Our target is a YugN-like family protein from Cohnella. The site we are looking at spans several beta strands and their neighbouring loops, a surface where charged and aromatic side chains lie close together.

Here is the target: MILENTGLQGLKSDLAHLDESGEKLGFIRWQWEYRRATYDLKLVDSASSNEYFLRINTRAVDGKLENPDAILEIEHVYIGRATFPHSLEYESPVPSAILDVANQRVQALKQLLS

And here is the starting binder, a 126-residue nanobody: QVQLVESGGGPVEAGGSLRLSCAASGRTGSLEFMAWFRQAPGKEREFLSVLMWVVGETSIADSVKGRFTMSRDPAKITVYLQMNGLKPEDTAVYYCAATTRFSPSKTSDPSFYDDWGQGTQVTVSS

The two are predicted to dock like this:
């Protein structure tokens, strides 16, 4: 599920500030290639015990991800459901309880990056 | 525009294995998804697998789960389809597809993909 119009898309931050801001909110950064990274937040639906990840895609627009002064731009904000053993799927409906928490964390991150 | 070149097709005996490759070139910096499809004569294109480029996660169609796996080499901007336990019904032209659009729930739809390879023939004899 893509979260549209969050106010995060297009925001820029240096890597150090984005890491610090994300960590305060429980995000973990994953680096998959030299210029792209995702910030992942695990959310557990207590009703079903299903696990969801709020994922934020970023791209280095200046510098490289080995440098804390690299400038990252936020591209996409979306939610996937965790599947065994180590995958997300994006077709299942996202429970409103998960959406509510995800939206709260997105707004908190936006405030920290402002 | 992304240019896609498939390779690794050919004749194979039932129960055999093949590894297909698809190398991407051109404007690859904005790639979001790469996928494998196949088309047997007189049938519509069938979705087989997709890779989300930003994280390298893959999804495999149920019809080939357990026999086919998808992988990538990010340095070569290349994806692979490992096909094991091949059957005569796997005979088809295999296509690589790519898109720069980001919609993770639409990845099984052929119309989601903007760039296509010419295809590589796989022929499985009994």
């Amino acid at each position: 599920m893509i979260l549209e119009n969050t106010g995060l898309q297009g925001l820029k931050s240096d890597l150090a500030h984005l890491d610090e801001s994300g960590e305060k909110l429980g995000f973990i950064r994953w680096q998959w290639e030299y210029r792209r990274a995702t910030y992942d937040l695990k959310l557990v639906d207590s009703a079903s015990s299903n696990e969801y990840f709020l994922r934020i895609n970023t791209r280095a627009v200046d510098g490289k991800l080995e440098n804390p002064d690299a400038i990252l731009e936020i591209e996409h904000v979306y939610i996937g459901r965790a599947t065994f053993p180590h995958s997300l799927e994006y077709e299942s409906p996202v429970p409103s309880a998960i959406l509510d928490v995800a939206n709260q964390r997105v707004q908190a991150l936006k405030q920290l990056l402002s | 525009q992304v240019q896609l070149v498939e390779s690794g097709g050919g004749p194979v005996e039932a129960g055999g294995s093949l590894r297909l490759s698809c190398a991407a070139s051109g404007r690859t910096g904005s790639l979001e998804f790469m996928a494998w499809f196949r088309q047997a004569p007189g049938k519509e294109r069938e979705f087989l697998s997709v890779l989300m480029w930003v994280v390298g996660e893959t999804s495999i169609a149920d019809s080939v789960k357990g026999r086919f796996t998808m992988s990538r080499d990010p340095a070569k901007i290349t994806v692979y389809l490992q096909m094991n336990g091949l059957k005569p019904e796997d005979t088809a032209v295999y296509y690589c597809a790519a898109t720069t659009r980001f919609s993770p729930s639409k990845t099984s739809d052929p119309s989601f993909y903007d760039d296509w390879g010419q295809g590589t023939q796989v022929t499985v004899s009994s």

Numbering is sequential along each chain and follows no antibody scheme. The target's strands present Arg36, Thr38, Arg55, Asn57, Arg59, His76 and Tyr78, and its loops add Ile2, Trp32, Glu33 and Tyr90. The nanobody meets this surface with all three binding loops, CDR1, CDR2 and CDR3.

All structures and binding effects here are computed, not measured. Each variant is made from the best design so far, the working design, and only substitutions that improve on it are carried forward.

## Trp53 to Asp

We begin in the binder's CDR2, where Trp53, which only grazes target Glu33, becomes Asp. The binder bearing this substitution is predicted to stick better than the starting design.

Asp53 forms salt bridges with target Arg35 and Arg36 and a backbone hydrogen bond to Trp32. The binder's framework Arg72 also reaches target Trp32 and Glu33, though binder Leu31 and Val55 give up some contacts. Pairing with the arginines probably outweighs having the like-charged Glu33 nearby. Asp53 joins the working design.

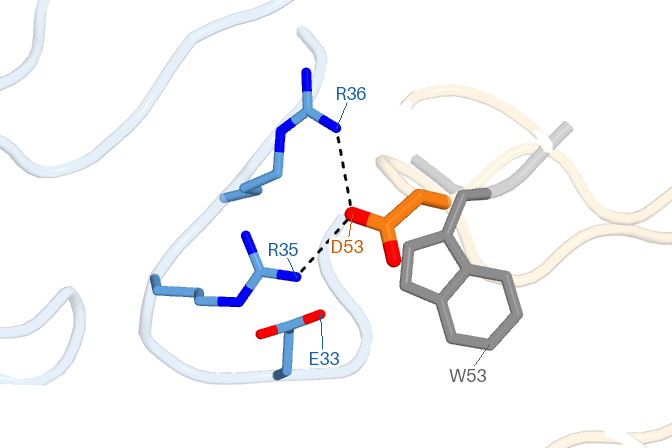
Trp53 to Asp, with the old side chain in gray, the new one in orange, and target Glu33, Arg35 and Arg36 in blue. Throughout, dashed lines are the polar contacts of just the one model drawn; the discussion ignores those that don't recur across predictions.

## Phe102 to Asn

In CDR3, binder Phe102 rests against target His76 and Tyr78. We change it to Asn, and the predicted consequence for complex formation is a large loss.

The variant finds no reliable binding position, so there are no new contacts to read. A small polar amide presumably cannot replace a broad ring against those aromatic neighbours.

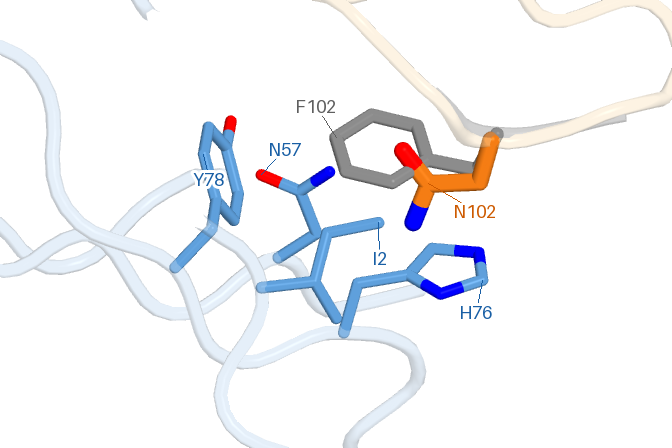
Phe102 to Asn, laid onto the earlier design's pose, with target Ile2, Asn57, His76 and Tyr78.

## Val55 to Gln

Binder Val55, in CDR2, touches target Thr38. Here's what Gln does in its place: it leaves predicted affinity about the same.

Gln55 hydrogen-bonds to Thr38 and reaches target Arg55. The cost of taking a flexible polar group out of water may cancel that benefit, so an added hydrogen bond need not be an improvement. We keep Val55.

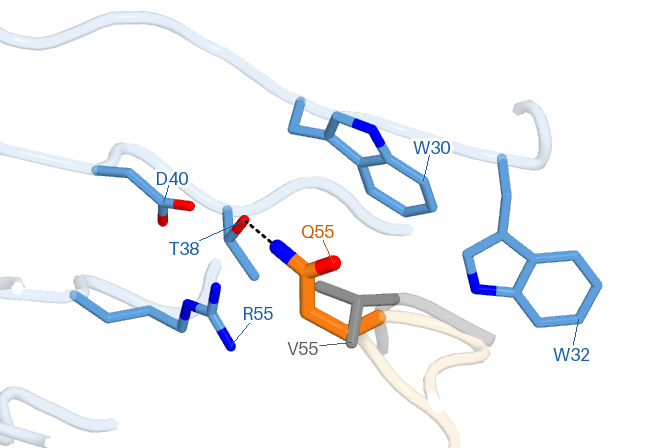
Val55 to Gln beside target Trp30, Trp32, Thr38, Asp40 and Arg55.

## Met52 to Leu and Ser105 to Tyr

Now Met52 in CDR2 becomes Leu, and Ser105 in CDR3 becomes Tyr. Both original residues lie against target Tyr90, and the serine also meets Glu91. Relative to the working design, the pair greatly weakens the modelled association.

Leu52 leaves Tyr90 and only skims target Ser87 and Leu88. Tyr105 keeps the serine's partners and hydrogen-bonds to the target backbone at Met1 and Tyr90, but binder Pro104 loses target Ile2 and Tyr78. The branched leucine may lack reach, or the bulky tyrosine may displace CDR3; we cannot separate the two.

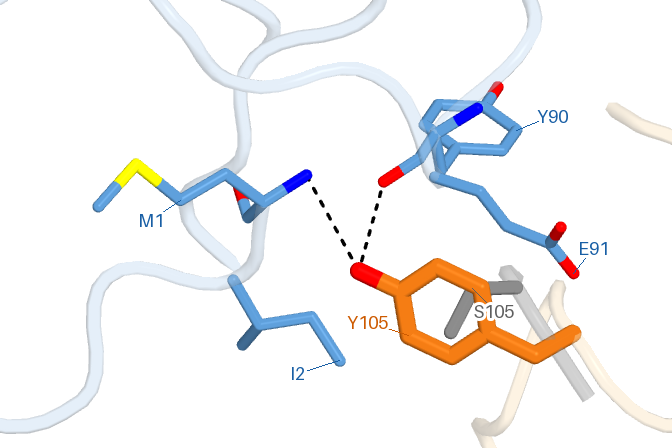
Ser105 to Tyr with target Met1, Ile2, Tyr90 and Glu91.

## Phe102 to Met

Back at target His76 and Tyr78, binder Phe102 becomes Met. This variant is expected to stick far less well than the working design.

No dependable model of the complex emerges. Methionine is hydrophobic but flexible and has no flat face, which suggests that greasiness alone is insufficient here.

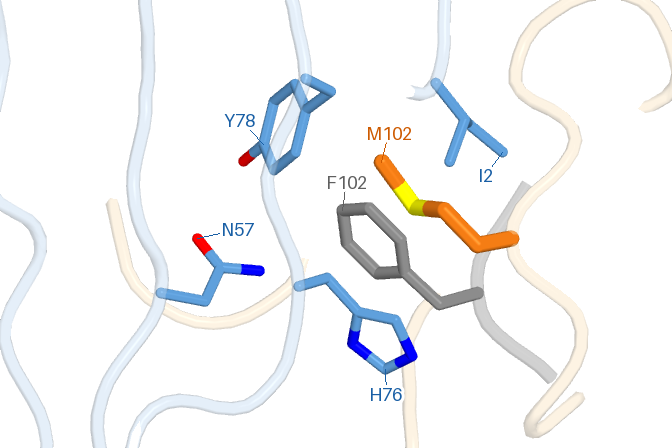
Phe102 to Met among target Ile2, Asn57, His76 and Tyr78.

## Phe102 to Leu

Next, Leu replaces the same binder ring beside target His76 and Tyr78. The computed effect on complex formation: a large loss.

Where this variant would sit is uncertain. Leucine is shorter and branched, and probably cannot cover the surface that phenylalanine does.

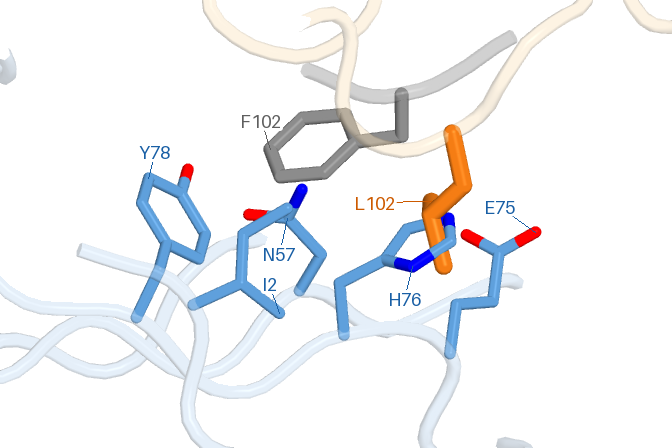
Phe102 to Leu, placed on the earlier design's pose, with target Ile2, Asn57, Glu75, His76 and Tyr78.

## Val55 to Leu

What happens when binder Val55, the CDR2 contact with target Thr38, grows to Leu? Predicted affinity stays essentially unchanged.

Leu55 keeps Thr38 and extends to target Trp30. As with glutamine, there seems to be room for a longer side chain but little reward for it. Valine stays.

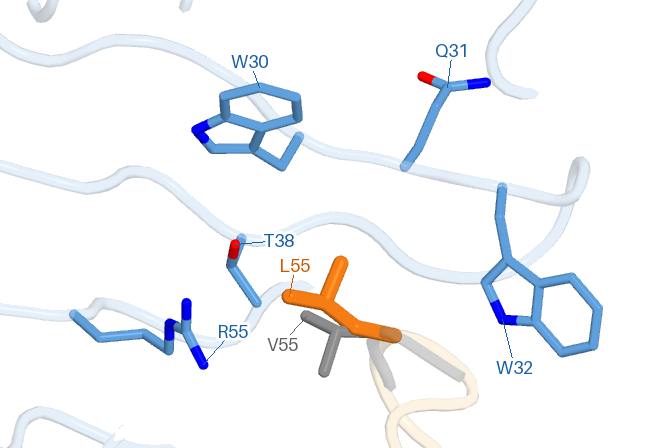
Val55 to Leu near target Trp30, Gln31, Trp32, Thr38 and Arg55.

## Phe102 to Tyr

Changing binder Phe102 to Tyr adds a hydroxyl to the ring that lies on target His76 and Tyr78. Compared with the working design, this sharply weakens the predicted association.

The binder cannot be placed with confidence, so contacts offer no explanation. Perhaps the hydroxyl has no room, or is buried without a partner. An aromatic ring alone does not appear to be enough.

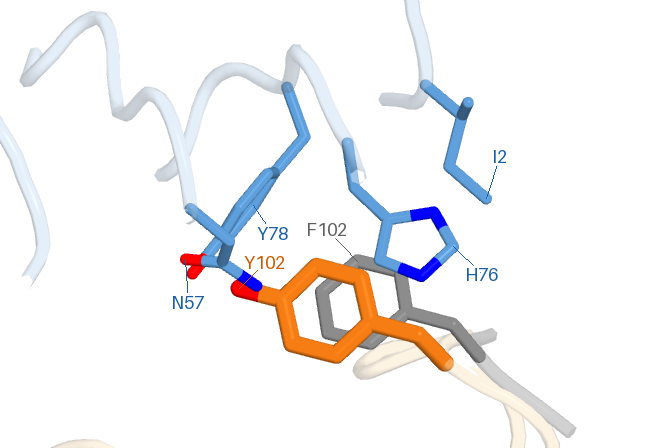
Phe102 to Tyr, overlaid on the earlier design's pose, with target Ile2, Asn57, His76 and Tyr78.

## Ser30 to Glu and Asp53 to Gly

In CDR1, Ser30, which brushes target Arg59, becomes Glu. In CDR2, Asp53, the partner of target Trp32, Arg35 and Arg36, becomes Gly. The binder bearing both is predicted to stick far worse than the working design.

Glu30 makes no lasting contact, and Gly53 is left with a faint touch on target Glu33. Losing the aspartate's salt bridges and backbone hydrogen bond is a likely cause, although Glu30 may contribute too.

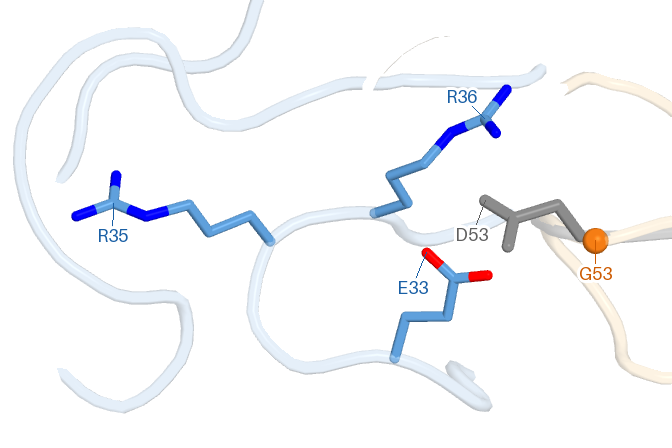
Asp53 to Gly with target Glu33, Arg35 and Arg36.

## Asp53 to Trp and Val55 to Ile

Within CDR2, Asp53 returns to Trp while Val55 becomes Ile. The aspartate pairs with target Arg35 and Arg36, and the valine touches Thr38. For complex formation, the predicted result is a large loss.

Trp53 hardly reaches target Glu33 and Arg36, while Ile55 contacts target Trp30, Gln31 and Thr38. Binder Arg72 also leaves target Trp32. Our first variant favored Asp over Trp, so the reversal probably accounts for at least part of this; isoleucine's own effect is unknown.

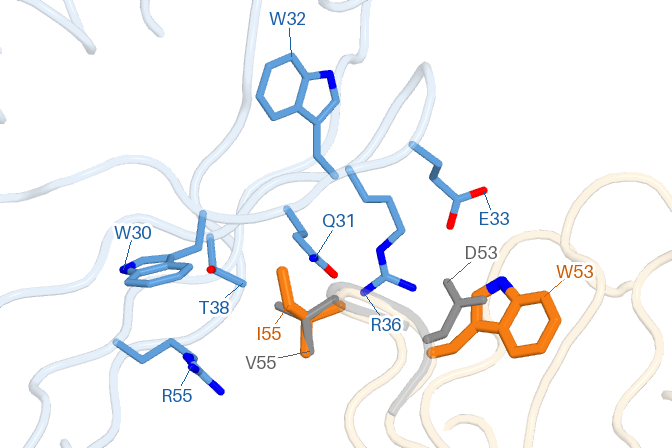
Asp53 to Trp and Val55 to Ile with target Trp30, Gln31, Trp32, Glu33, Arg36, Thr38 and Arg55.

## Met52 to Phe

Binder Met52, in CDR2, leans on target Tyr90. Here's what Phe does there: it keeps computed affinity about level.

Phe52 touches both Tyr78 and Tyr90 of the target. Meanwhile, binder Glu57 and Arg72 lose their salt bridges to target Arg55 and Glu33, respectively, and binder Val55 leaves target Thr38. The gains and losses may simply balance. We keep Met52.

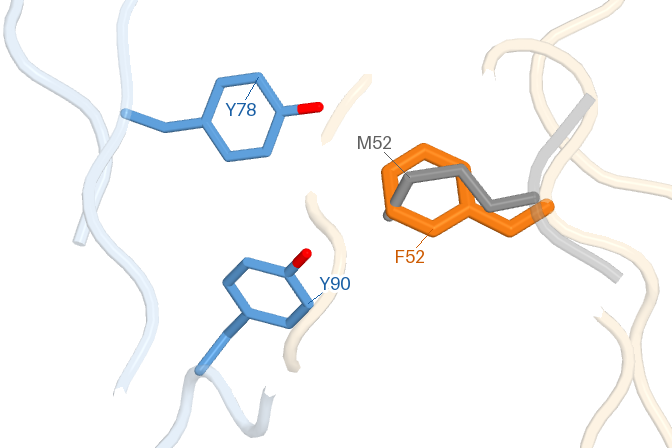
Met52 to Phe beside target Tyr78 and Tyr90.

## Phe102 to Pro

Now Pro takes the place of binder Phe102 against target His76 and Tyr78. Relative to the working design, the modelled association is much weaker.

There is no trustworthy bound arrangement to inspect. Proline removes the aromatic face and restricts the CDR3 backbone, and either could matter.

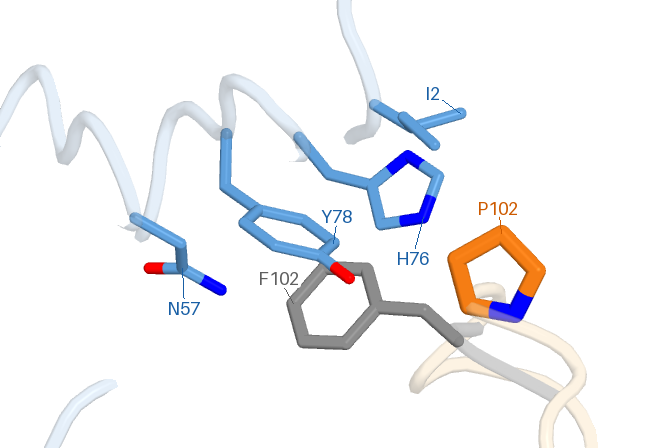
Phe102 to Pro, set onto the earlier design's pose, with target Ile2, Asn57, His76 and Tyr78.

## Glu32 to His

Binder Glu32, in CDR1, forms a salt bridge with target Arg36 but also sits near the like-charged Glu75. With His there, the binder is expected to stick far worse than the working design.

His32 settles against target His76, and the bridge to Arg36 is gone. So are the bridges from binder Asp53 to target Arg35 and from binder Arg72 to target Glu33. The acid probably helps position the wider interface, which seems worth more than relieving the repulsion.

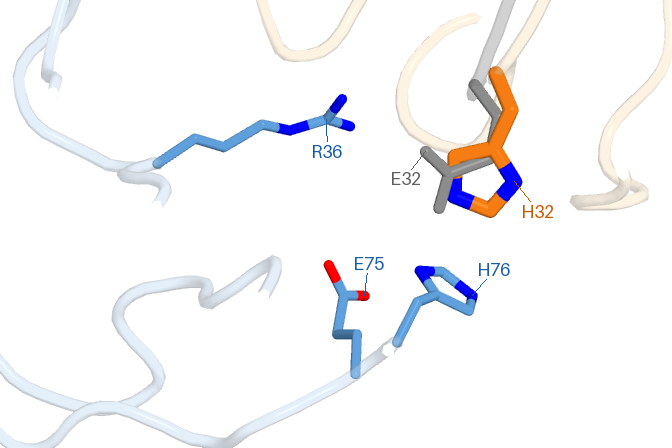
Glu32 to His with target Arg36, Glu75 and His76.

## Pro104 to Ala

In CDR3, binder Pro104 nestles among target Ile2, Tyr78 and Tyr90. We change it to Ala, and the predicted consequence for complex formation is a loss.

Ala104 retains only Tyr90, and binder Met52 shifts from that tyrosine to target Tyr78. The proline ring likely provides both contact surface and a stiffer loop.

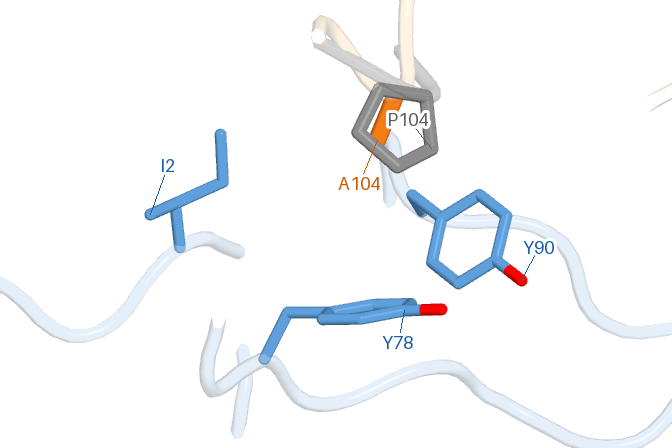
Pro104 to Ala among target Ile2, Tyr78 and Tyr90.

## Gly56 to Asp and Ser105 to Asn

Gly56 in CDR2, scarcely touching target Trp32, becomes Asp. Ser105 in CDR3, against target Tyr90 and Glu91, becomes Asn. Here's what the pair does: it raises predicted affinity.

Asp56 now lies against Trp32, while Asn105 keeps Tyr90 and lets go of Glu91. Binder Met52 gains target Tyr78 as binder Pro104 loses it, binder Phe102 adds target Asn57, and binder Arg72 loses its salt bridge. Fuller coverage of Trp32 or a resettled CDR3 could explain the gain, but neither substitution is tested alone. Both enter the working design.

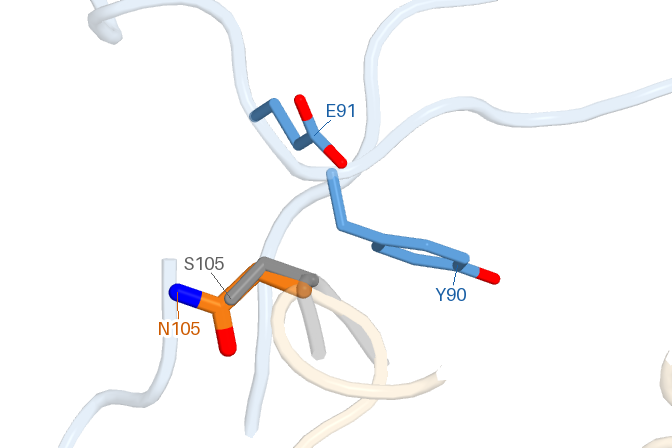
Ser105 to Asn beside target Tyr90 and Glu91.

## Pro104 to Lys

In this updated binder, Pro104 contacts target Ile2 and Tyr90, and it becomes Lys. Relative to the working design, this greatly weakens the predicted association.

The variant has no convincing placement on the target. A long, charged chain probably suits this largely nonpolar patch poorly, and, like alanine, it gives up proline's rigidity.

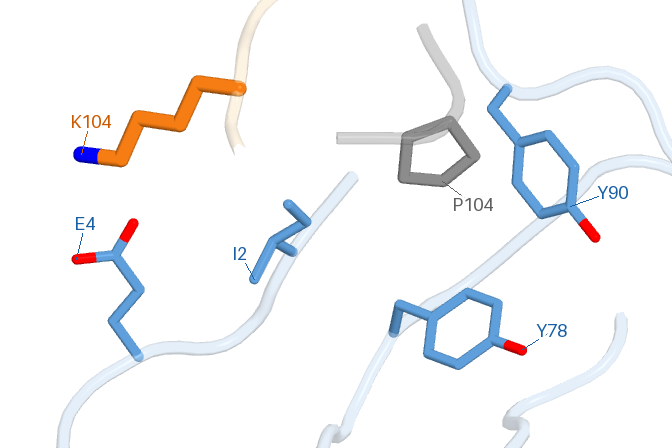
Pro104 to Lys, laid onto the earlier design's pose, with target Ile2, Glu4, Tyr78 and Tyr90.

## What this target wants

The best design overall carries Trp53 to Asp, Gly56 to Asp and Ser105 to Asn. It is predicted to bind better than the start, and its interface is modelled with confidence.

Here is its sequence: QVQLVESGGGPVEAGGSLRLSCAASGRTGSLEFMAWFRQAPGKEREFLSVLMDVVDETSIADSVKGRFTMSRDPAKITVYLQMNGLKPEDTAVYYCAATTRFSPNKTSDPSFYDDWGQGTQVTVSS

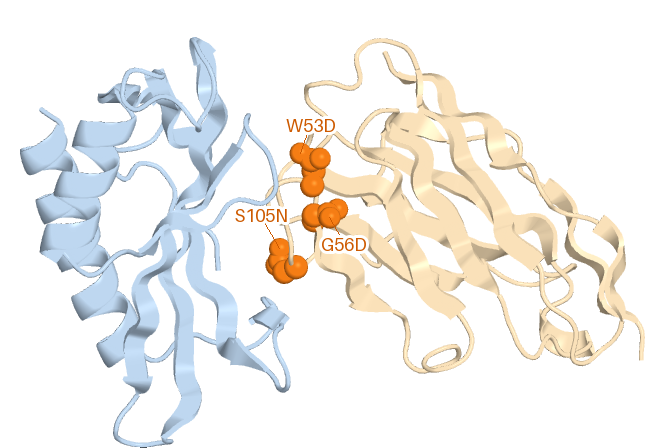
The whole final complex, with the target in pale blue, the binder in pale orange and the side chains that differ from the start as orange spheres.

So what do the predictions favor? In the binder's CDR3, they favor a particular nonpolar shape: Phe102 against target Asn57, His76 and Tyr78, and Pro104 against target Ile2 and Tyr90. In CDR1 and CDR2, they favor acids, Glu32 and Asp53, facing target Arg36. They also favor binder Asp56 and Asn105 as a pair, beside target Trp32 and Tyr90.

There is some freedom. Binder position 55 accepts Val, Gln or Leu, and position 52 accepts Met or Phe, both of which reach target Tyr90.

The predictions argue against replacing binder Phe102, even with tyrosine, against Ala or Lys at 104, against removing the acids at 32 and 53, and against combining Leu52 with Tyr105. The favored binder keeps negative charge beside the target's Arg36 and closely fitted rings on its aromatic patch.